# Substitutions in a minibinder against HemW

The target was the heme chaperone HemW from Peptoniphilaceae.

Target sequence: MEKVGCYIHIPFCQKKCYYCDFCAYMNVENRVKPYIKNLIKEIKLYQERLNIEIDTIHIGGGTPSYVDAKYIEEIVNEIKKFKIEKIKEFTIECNPNFISKEKLAIYKDIGINRISLGVQSFDDEVLKEIGRNHTADIALKDIDMIRDAGFDNLSFDLMLNLPRQTYKSVKNELAMVKKISPEHISWYSLILEEGSRFYALDKKGQARLDGR

Starting binder: MKYSLEERQENRRRLREMLSDESLSEIRFVFGQLEDEIRDDPLQIDFFFELARERLEKKEGGYKVRGGIAPSGLYMLEIKRKGSPTISLRMRRR

In silico complex, binder last:
Amino acid sequence: MEKVGCYIHIPFCQKKCYYCDFCAYMNVENRVKPYIKNLIKEIKLYQERLNIEIDTIHIGGGTPSYVDAKYIEEIVNEIKKFKIEKIKEFTIECNPNFISKEKLAIYKDIGINRISLGVQSFDDEVLKEIGRNHTADIALKDIDMIRDAGFDNLSFDLMLNLPRQTYKSVKNELAMVKKISPEHISWYSLILEEGSRFYALDKKGQARLDGR
Amino acid sequence: MKYSLEERQENRRRLREMLSDESLSEIRFVFGQLEDEIRDDPLQIDFFFELARERLEKKEGGYKVRGGIAPSGLYMLEIKRKGSPTISLRMRRR
Repeated sequence: MEKVGCYIHIPFCQKKCYYCDFCAYMNVENRVKPYIKNLIKEIKLYQERLNIEIDTIHIGGGTPSYVDAKYIEEIVNEIKKFKIEKIKEFTIECNPNFISKEKLAIYKDIGINRISLGVQSFDDEVLKEIGRNHTADIALKDIDMIRDAGFDNLSFDLMLNLPRQTYKSVKNELAMVKKISPEHISWYSLILEEGSRFYALDKKGQARLDGR
Repeated sequence: MKYSLEERQENRRRLREMLSDESLSEIRFVFGQLEDEIRDDPLQIDFFFELARERLEKKEGGYKVRGGIAPSGLYMLEIKRKGSPTISLRMRRR
């Protein structure tokens, strides 16, 4: 079969944070630009060697929305040189704080039709404890901005087994999800995937710090 | 086969105790608390998926629940209901 999904990996994300925030646009240009050039060269090699049709595109990795949208546009313009009759789903992964009306307009214009937003939690104390640099209010504001830009397919990434989670906090999280009404929710355990300890909670809300 | 019939019956009983009679909230909460040994055993994950389907499809109604192992080795439980977000619970060890 010649129809395939295309995954593009953009491995830049904010690490320090305590938040020194050399945001993608400016402070990482020396590393981003060469990476994007090499990625485009790789795409061109596959165009020469493979007879394929692309029917989905997923742009993920660290935080693709961290880099300047012009680089996303360059990548996508090169991908569009493959045979494409209809893209079923064209996703970019985003994190709160790295979204703007201008970026969303570029994403929409190049054909992105699904946003996957790394909310992780709607509890500010939890977000701080796991090293995220956004708040629930910022995530909610970004959700509104995504909808205002005309995206009708929104997914949240929410973490399982976060610190301070209780059965009650999970029920409150579900109520918030129902109120926002995204099209998809992905609940996953990043702690389990990284092989580190995880904070399992019983129904009484007691955290376990033993890696179970 | 990794477990005897008696061990599988006991694991099913334990899972049923963790899922008292609550709905989506309890399924989500318990899925996040699965022990490593249970998570690495497809039979125990299948038992959990069967129980989740029973509770959500039969008790609450309107849900369609599908569970399985993705080609990548990821255990997934997909929960759909008209008028609600589609939910994916995902688990694996890395």

Every structure and binding outcome here is a prediction from a modeled interface, not a measurement.

1. S25D+Q33K changed the binder's second helix, where Ser25 rested against the target's Tyr167 and Gln33 had no steady partner. According to the prediction, the variant bound worse than the running best, the starting design. It could not be placed reliably, and neither new charge could be singled out as the cause.

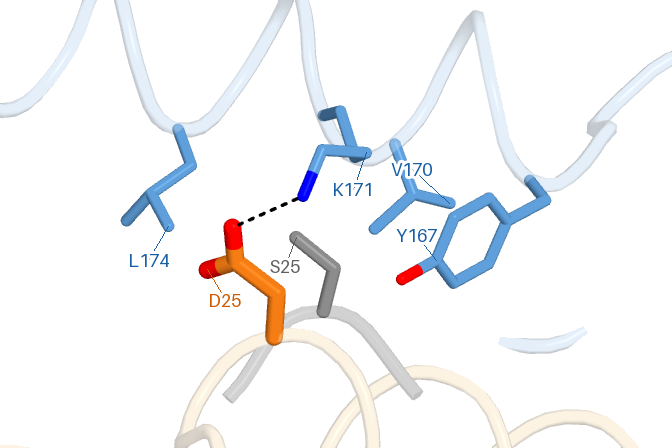
S25D, with the old side chain in gray, the new one in orange, and target residues Tyr167, Val170, Lys171 and Leu174 in blue. Dashes in these pictures mark polar contacts in a single prediction; the text counts only contacts that most of the models share.

2. S88F fell in the binder's third strand, where Ser88 formed backbone hydrogen bonds with the target's Ile185 and Trp187. Following this substitution, binding was expected to be weaker than with the running best. No dependable binding mode emerged, perhaps because the bulky ring crowded the paired strands.

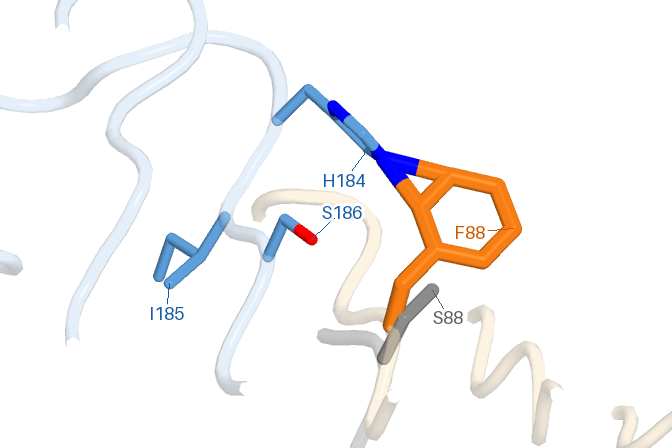
S88F beside the target's His184, Ile185 and Ser186.

3. R39V replaced an arginine in the binder's third helix that only grazed the target's Leu192. The model said the substitution weakened the interface. The binder's position became uncertain, which so light a contact did not explain.

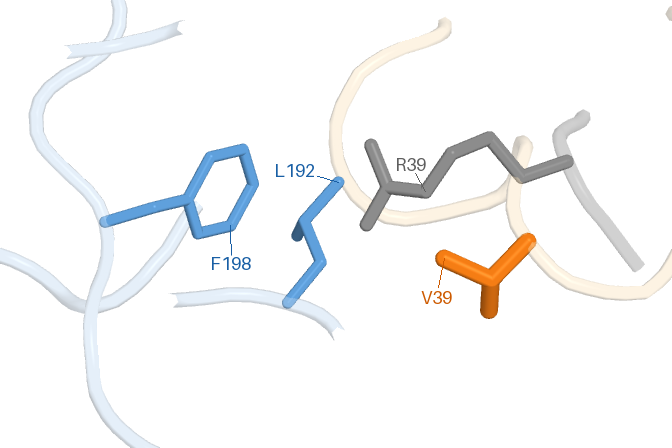
R39V overlaid on the earlier pose, near the target's Leu192 and Phe198.

4. E22F replaced a binder loop glutamate that hydrogen-bonded to the target's Tyr167. The variant was predicted to bind worse than the running best. Its placement was unclear, but phenylalanine's side chain cannot make that bond, a plausible reason for the loss.

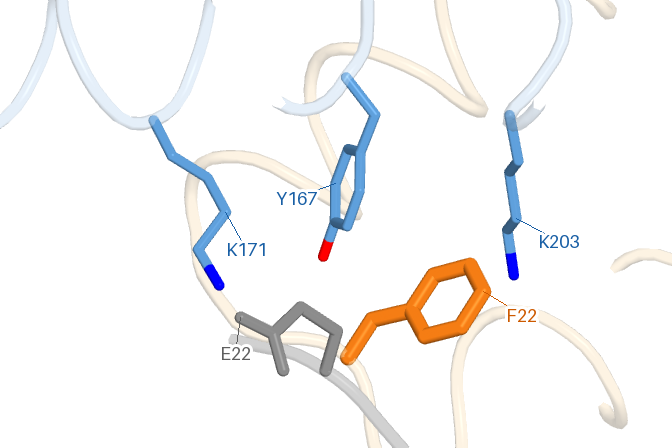
E22F overlaid on the earlier pose, with the target's Tyr167, Lys171 and Lys203.

5. E17D+R94Y changed the binder's Glu17, a first-helix residue without a lasting contact, and its terminal Arg94, which brushed the target's Leu192 and Glu193. The target was expected to be bound about as well as by the running best, so the starting design stayed. Neither new residue engaged the target steadily, suggesting that both positions were peripheral.

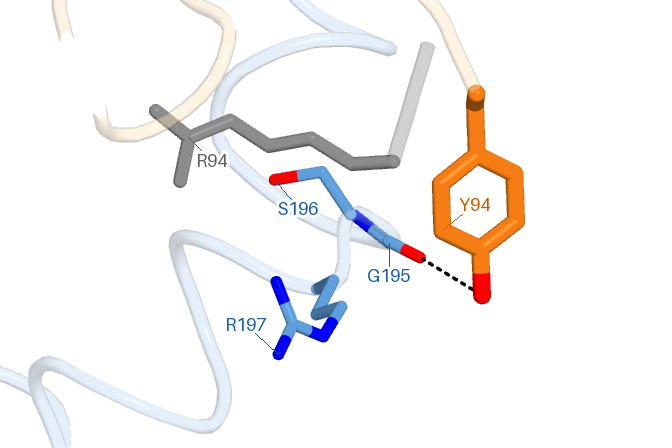
R94Y with the old binder overlaid on the new pose, near the target's Gly195, Ser196 and Arg197.

6. R28D+Q33T altered the binder's second helix at the unengaged Gln33 and at Arg28. The arginine lay against the target's Leu160, Val170 and Trp187, hydrogen-bonded to Gln165 and the Met159 backbone, and formed a salt bridge with Glu173. The model said the pair greatly weakened the interface. No reliable complex emerged. Although not tested alone, aspartate probably lost the packing and put a negative charge near the target's Glu173.

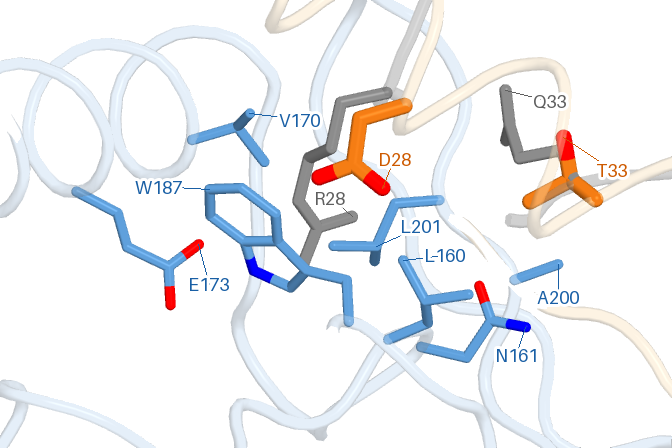
R28D+Q33T overlaid on the earlier pose, with the target's Leu160, Asn161, Val170, Glu173 and Trp187.

7. G32Y replaced a glycine in the binder's second helix that lightly touched the target's Leu160 and Asn161. According to the prediction, the variant bound far worse than the running best. The model could not settle on a position for it. Glycine probably let the helix approach more closely than a large ring allowed.

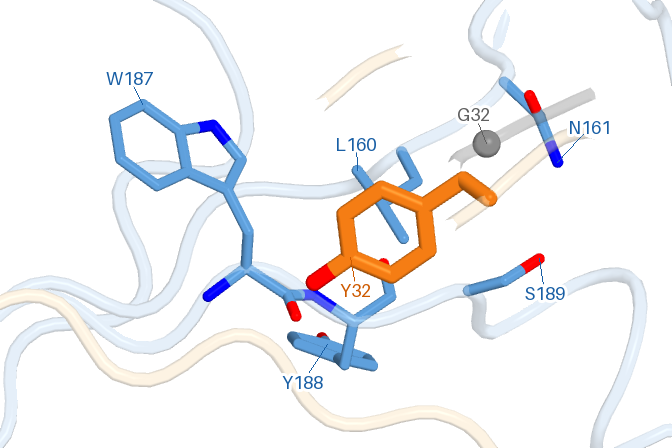
G32Y overlaid on the earlier pose, near the target's Leu160, Asn161 and Trp187 to Ser189.

8. S25E+R90Y changed the binder's Ser25, which touched the target's Tyr167, and its third-strand Arg90, which paired with the target's Trp187 backbone and leaned on Tyr188. Following these substitutions, predicted binding improved, and the variant became the running best. In a shifted pose, Glu25 reached the target's Tyr167, Lys171 and Leu174 and formed a salt bridge with Lys178. Tyr90 lay against the target's Ser186 and Tyr188, with backbone bonds to both Trp187 and Ser189. The glutamate's reach, the extended strand pairing, or both may have helped.

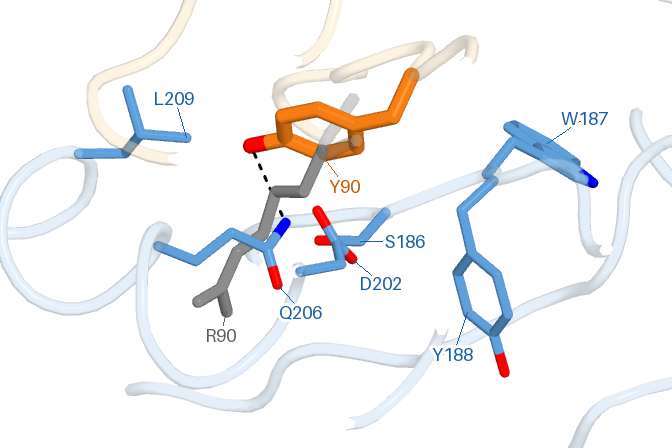
R90Y with the target's Ser186, Trp187 and Tyr188.

9. R28K exchanged the binder arginine that still met the target's Leu160, Val170 and Trp187 and paired with Glu173. The model said this severely weakened the interface. The variant had no trustworthy placement. Positive charge alone was apparently insufficient, perhaps because lysine lacks arginine's flat, stackable tip and its concentrated charge sits poorly among nonpolar neighbors.

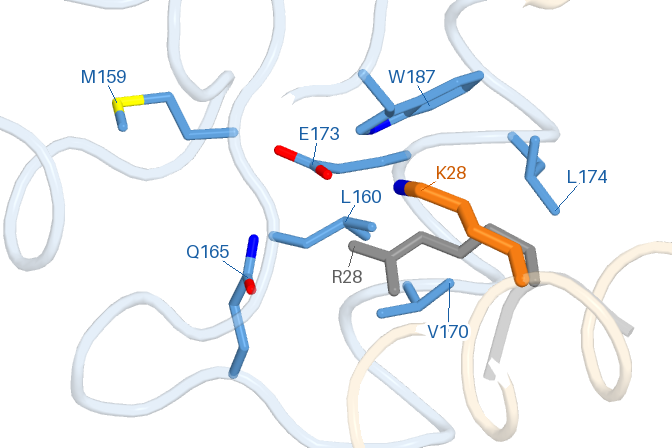
R28K among the target's Leu160, Val170, Glu173 and Trp187.

10. L24Y replaced a leucine in the binder's second helix that nestled against the target's Leu174. The variant was predicted to bind far worse than the running best. Its binding mode was unresolved, but a larger, hydroxyl-tipped ring may not have fitted this contact between two leucines.

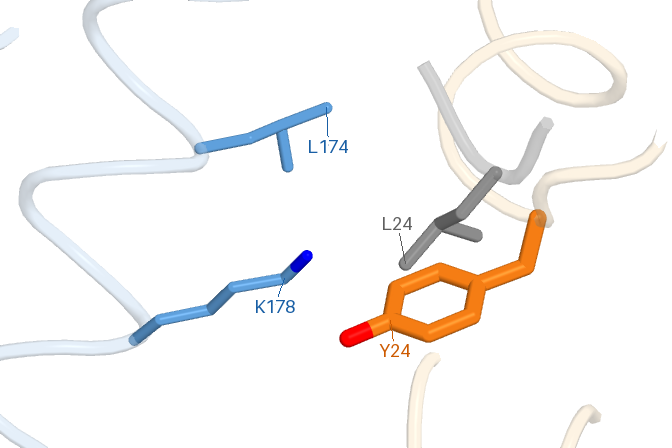
L24Y beside the target's Leu174 and Lys178.

11. R28M again changed the binder arginine that contacted the target's Leu160, Val170, Trp187 and Glu173. Following this substitution, the target was expected to be bound better, and the variant became the running best. The pose shifted, and Met28 settled against the target's Leu174 and Trp187. The binder's Leu74 gained contact with the target's Tyr188, while binder Glu26 left target Tyr167. This largely hydrophobic patch seemed to reward a nonpolar side chain more than a salt bridge.

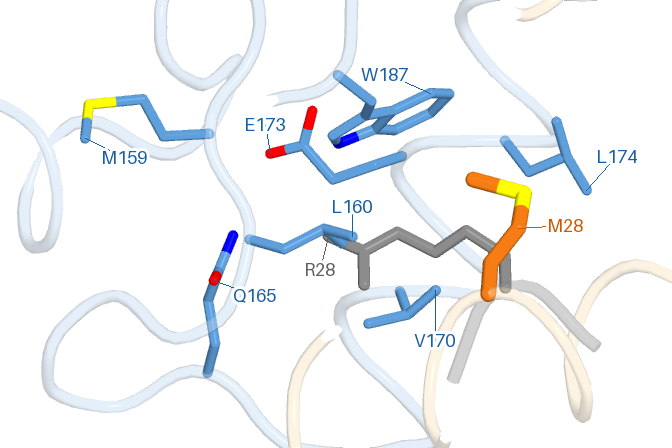
R28M among the target's Leu160, Val170, Glu173, Leu174 and Trp187.

12. I87L+Y90R altered the binder's third strand. Ile87 touched the target's Trp187, while Tyr90 lay against the target's Ser186 and Tyr188 and made backbone bonds to Trp187 and Ser189. The model said the pair weakened the interface considerably. Leu87 met the target's Ile185 instead. Arg90 kept the backbone bonds and Tyr188 contact and hydrogen-bonded to Ser186, but the binder's Leu74 lost Tyr188. Poorer packing around the target's aromatic residues was a likely cause, though neither substitution was isolated.

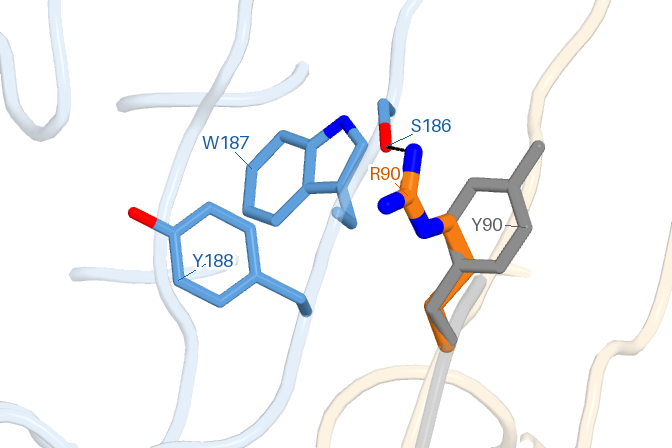
Y90R with the target's Ser186, Trp187 and Tyr188.

13. P85N+S88T changed the binder's loop residue Pro85, which sat against the target's Val177 and Pro182, and its Ser88, which hydrogen-bonded to the target's His184 alongside its backbone pairing. According to the prediction, the variant bound worse than the running best. Thr88 retained those bonds, Asn85 moved to the target's Glu183 and Ile185, and the binder's Ile87 also picked up Ile185. Losing proline's nonpolar contacts and rigidity may have mattered, although threonine could have contributed.

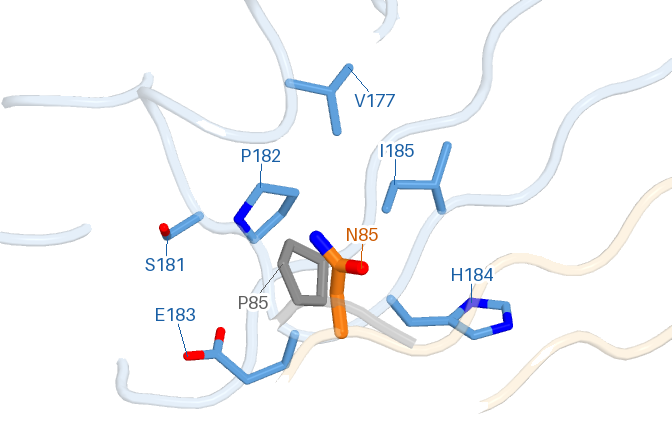
P85N near the target's Val177, Pro182, Glu183 and Ile185.

14. G32S+I87S put serines at the binder's Gly32, which skimmed the target's Leu160, Asn161 and Ser189, and at its Ile87, which touched the target's Trp187. Binding was expected to be far weaker than with the running best. The variant could not be positioned with confidence. Crowding at the helix and lost hydrophobic bulk in the strand were both plausible causes.

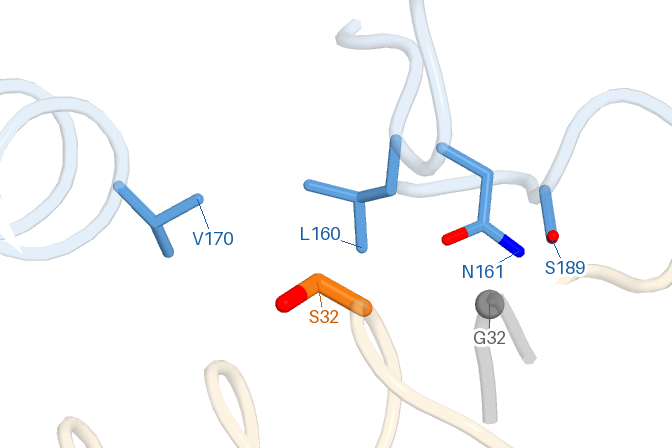
G32S near the target's Leu160, Asn161, Val170 and Ser189.

15. L89R replaced a leucine in the binder's third strand that rested on the target's Trp187. The model said the substitution sharply weakened the interface. The binder adopted a different pose, with Arg89 forming a salt bridge to the target's Asp55. Burying a charge in the leucine's place was probably too costly.

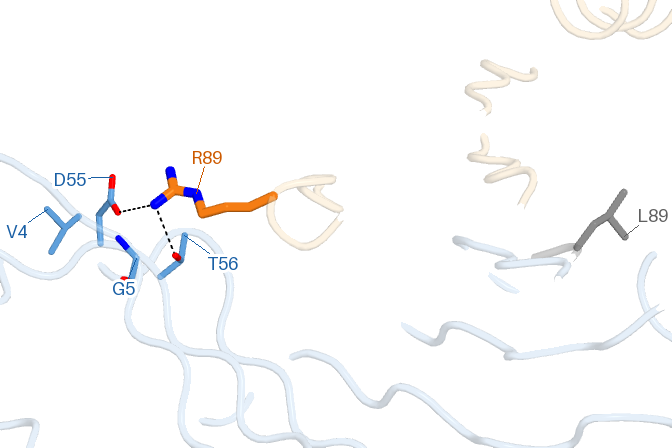
L89R with the old binder overlaid on the new pose, near the target's Val4, Gly5, Asp55 and Thr56.

16. E25D+E35S shortened the binder's Glu25, which lay along the target's Tyr167, Lys171 and Leu174, and changed binder loop residue Glu35, which had no regular partner. The variant was predicted to bind about as well as the running best and was not carried forward. Asp25 kept Tyr167 and Lys171 but lost Leu174, and the binder's Arg81 came near the target's similarly charged Lys178. Glutamate's extra length appeared dispensable here.

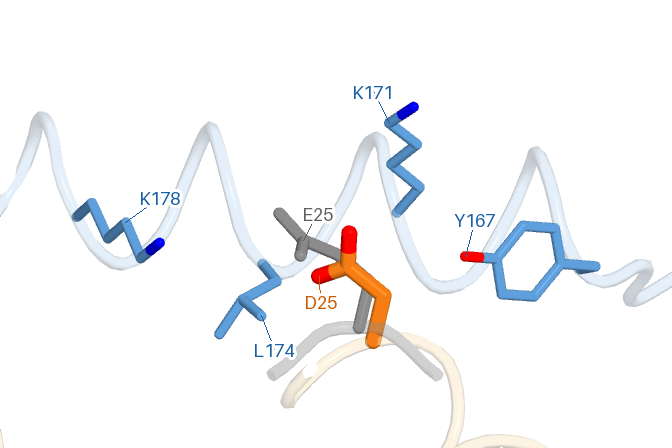
E25D beside the target's Tyr167, Lys171, Leu174 and Lys178.

17. M28I+R92P changed the binder's Met28, which touched the target's Leu174 and Trp187, and its loop residue Arg92, which met the target's Ile191 and formed a salt bridge with the target's Asp21. Following these substitutions, predicted binding was stronger, and the variant became the running best. Ile28 contacted the target's Leu160 and Val170 as well as Leu174 and Trp187, while Pro92 kept Ile191 without the salt bridge. The branched isoleucine may have filled the patch better, and proline may have stiffened the loop, but their effects could not be separated.

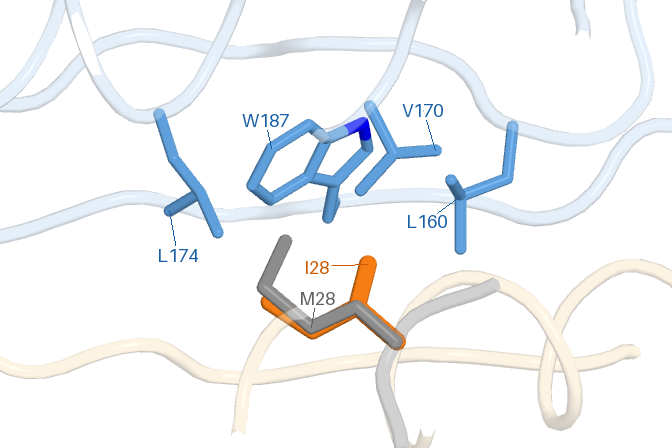
M28I among the target's Leu160, Val170, Leu174 and Trp187.

18. D21L+G32Y changed the binder's own Asp21, a loop residue hydrogen-bonded to the target's Tyr167, and its Gly32, still just within reach of the target's Leu160, Asn161 and Ser189. The model said the pair weakened the interface relative to the running best. Leu21 found no steady partner. Tyr32 met the target's Leu160, Tyr188 and Ser189 and hydrogen-bonded to the Trp187 backbone, but the binder's Ile28 lost Leu160 and its Arg39 lost target Ile191. The ring probably displaced useful packing, consistent with step 7, and the missing bond to Tyr167 may have added to the cost.

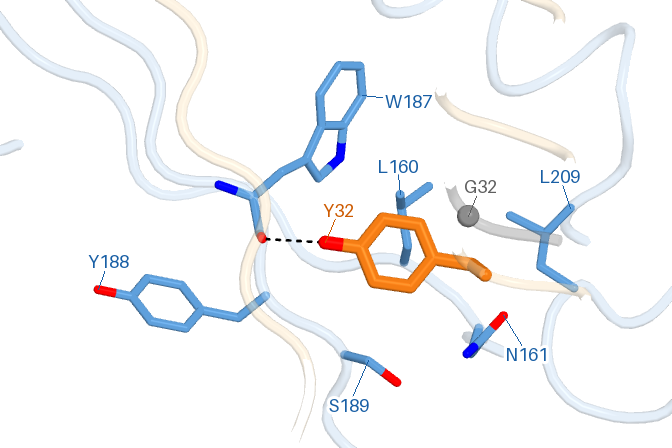
G32Y with the target's Leu160, Asn161, Trp187, Tyr188 and Ser189.

The best design overall came from step 17. It carried S25E+R28I+R90Y+R92P relative to the start and was predicted to bind far better, with a confidently modeled interface.

Final binder: MKYSLEERQENRRRLREMLSDESLEEIIFVFGQLEDEIRDDPLQIDFFFELARERLEKKEGGYKVRGGIAPSGLYMLEIKRKGSPTISLYMPRR

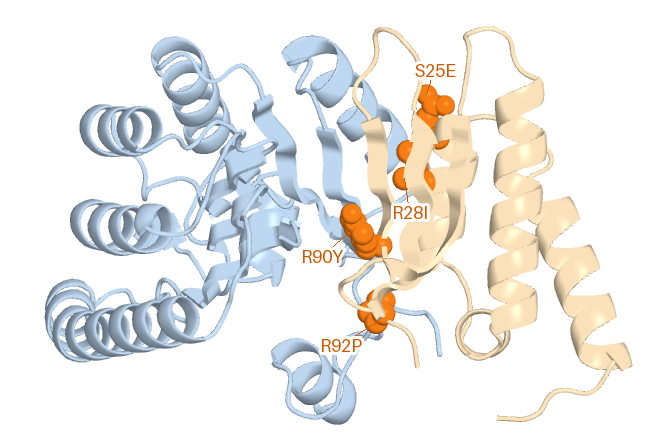
The final complex, with the target in pale blue, the binder in pale orange, and side chains that differ from the start as orange spheres.

Against this target, the predictions favor a binder that combines strand pairing with hydrophobic helix packing. The backbones of binder Thr86, Ser88 and Tyr90 pair with the target from Glu183 to Ser189. Along this stretch, the favored side chains are a small one at binder position 88, hydrophobic ones at 87 and 89, and tyrosine at 90, flanked by prolines at 85 and 92. The preferences at 85, 87, 90 and 92 rest on paired substitutions.

On the binder's helix, the predictions favor isoleucine or methionine at 28, facing the patch formed by the target's Leu160, Val170, Leu174 and Trp187, along with leucine at 24 and glycine at 32. Binder Phe29, an acidic residue at 25 and a hydrogen-bonding loop residue surround the target's Tyr167. The predictions argue against bulky rings at binder positions 22, 24, 32 and 88, lysine or aspartate at 28, valine at 39, and arginine at 89.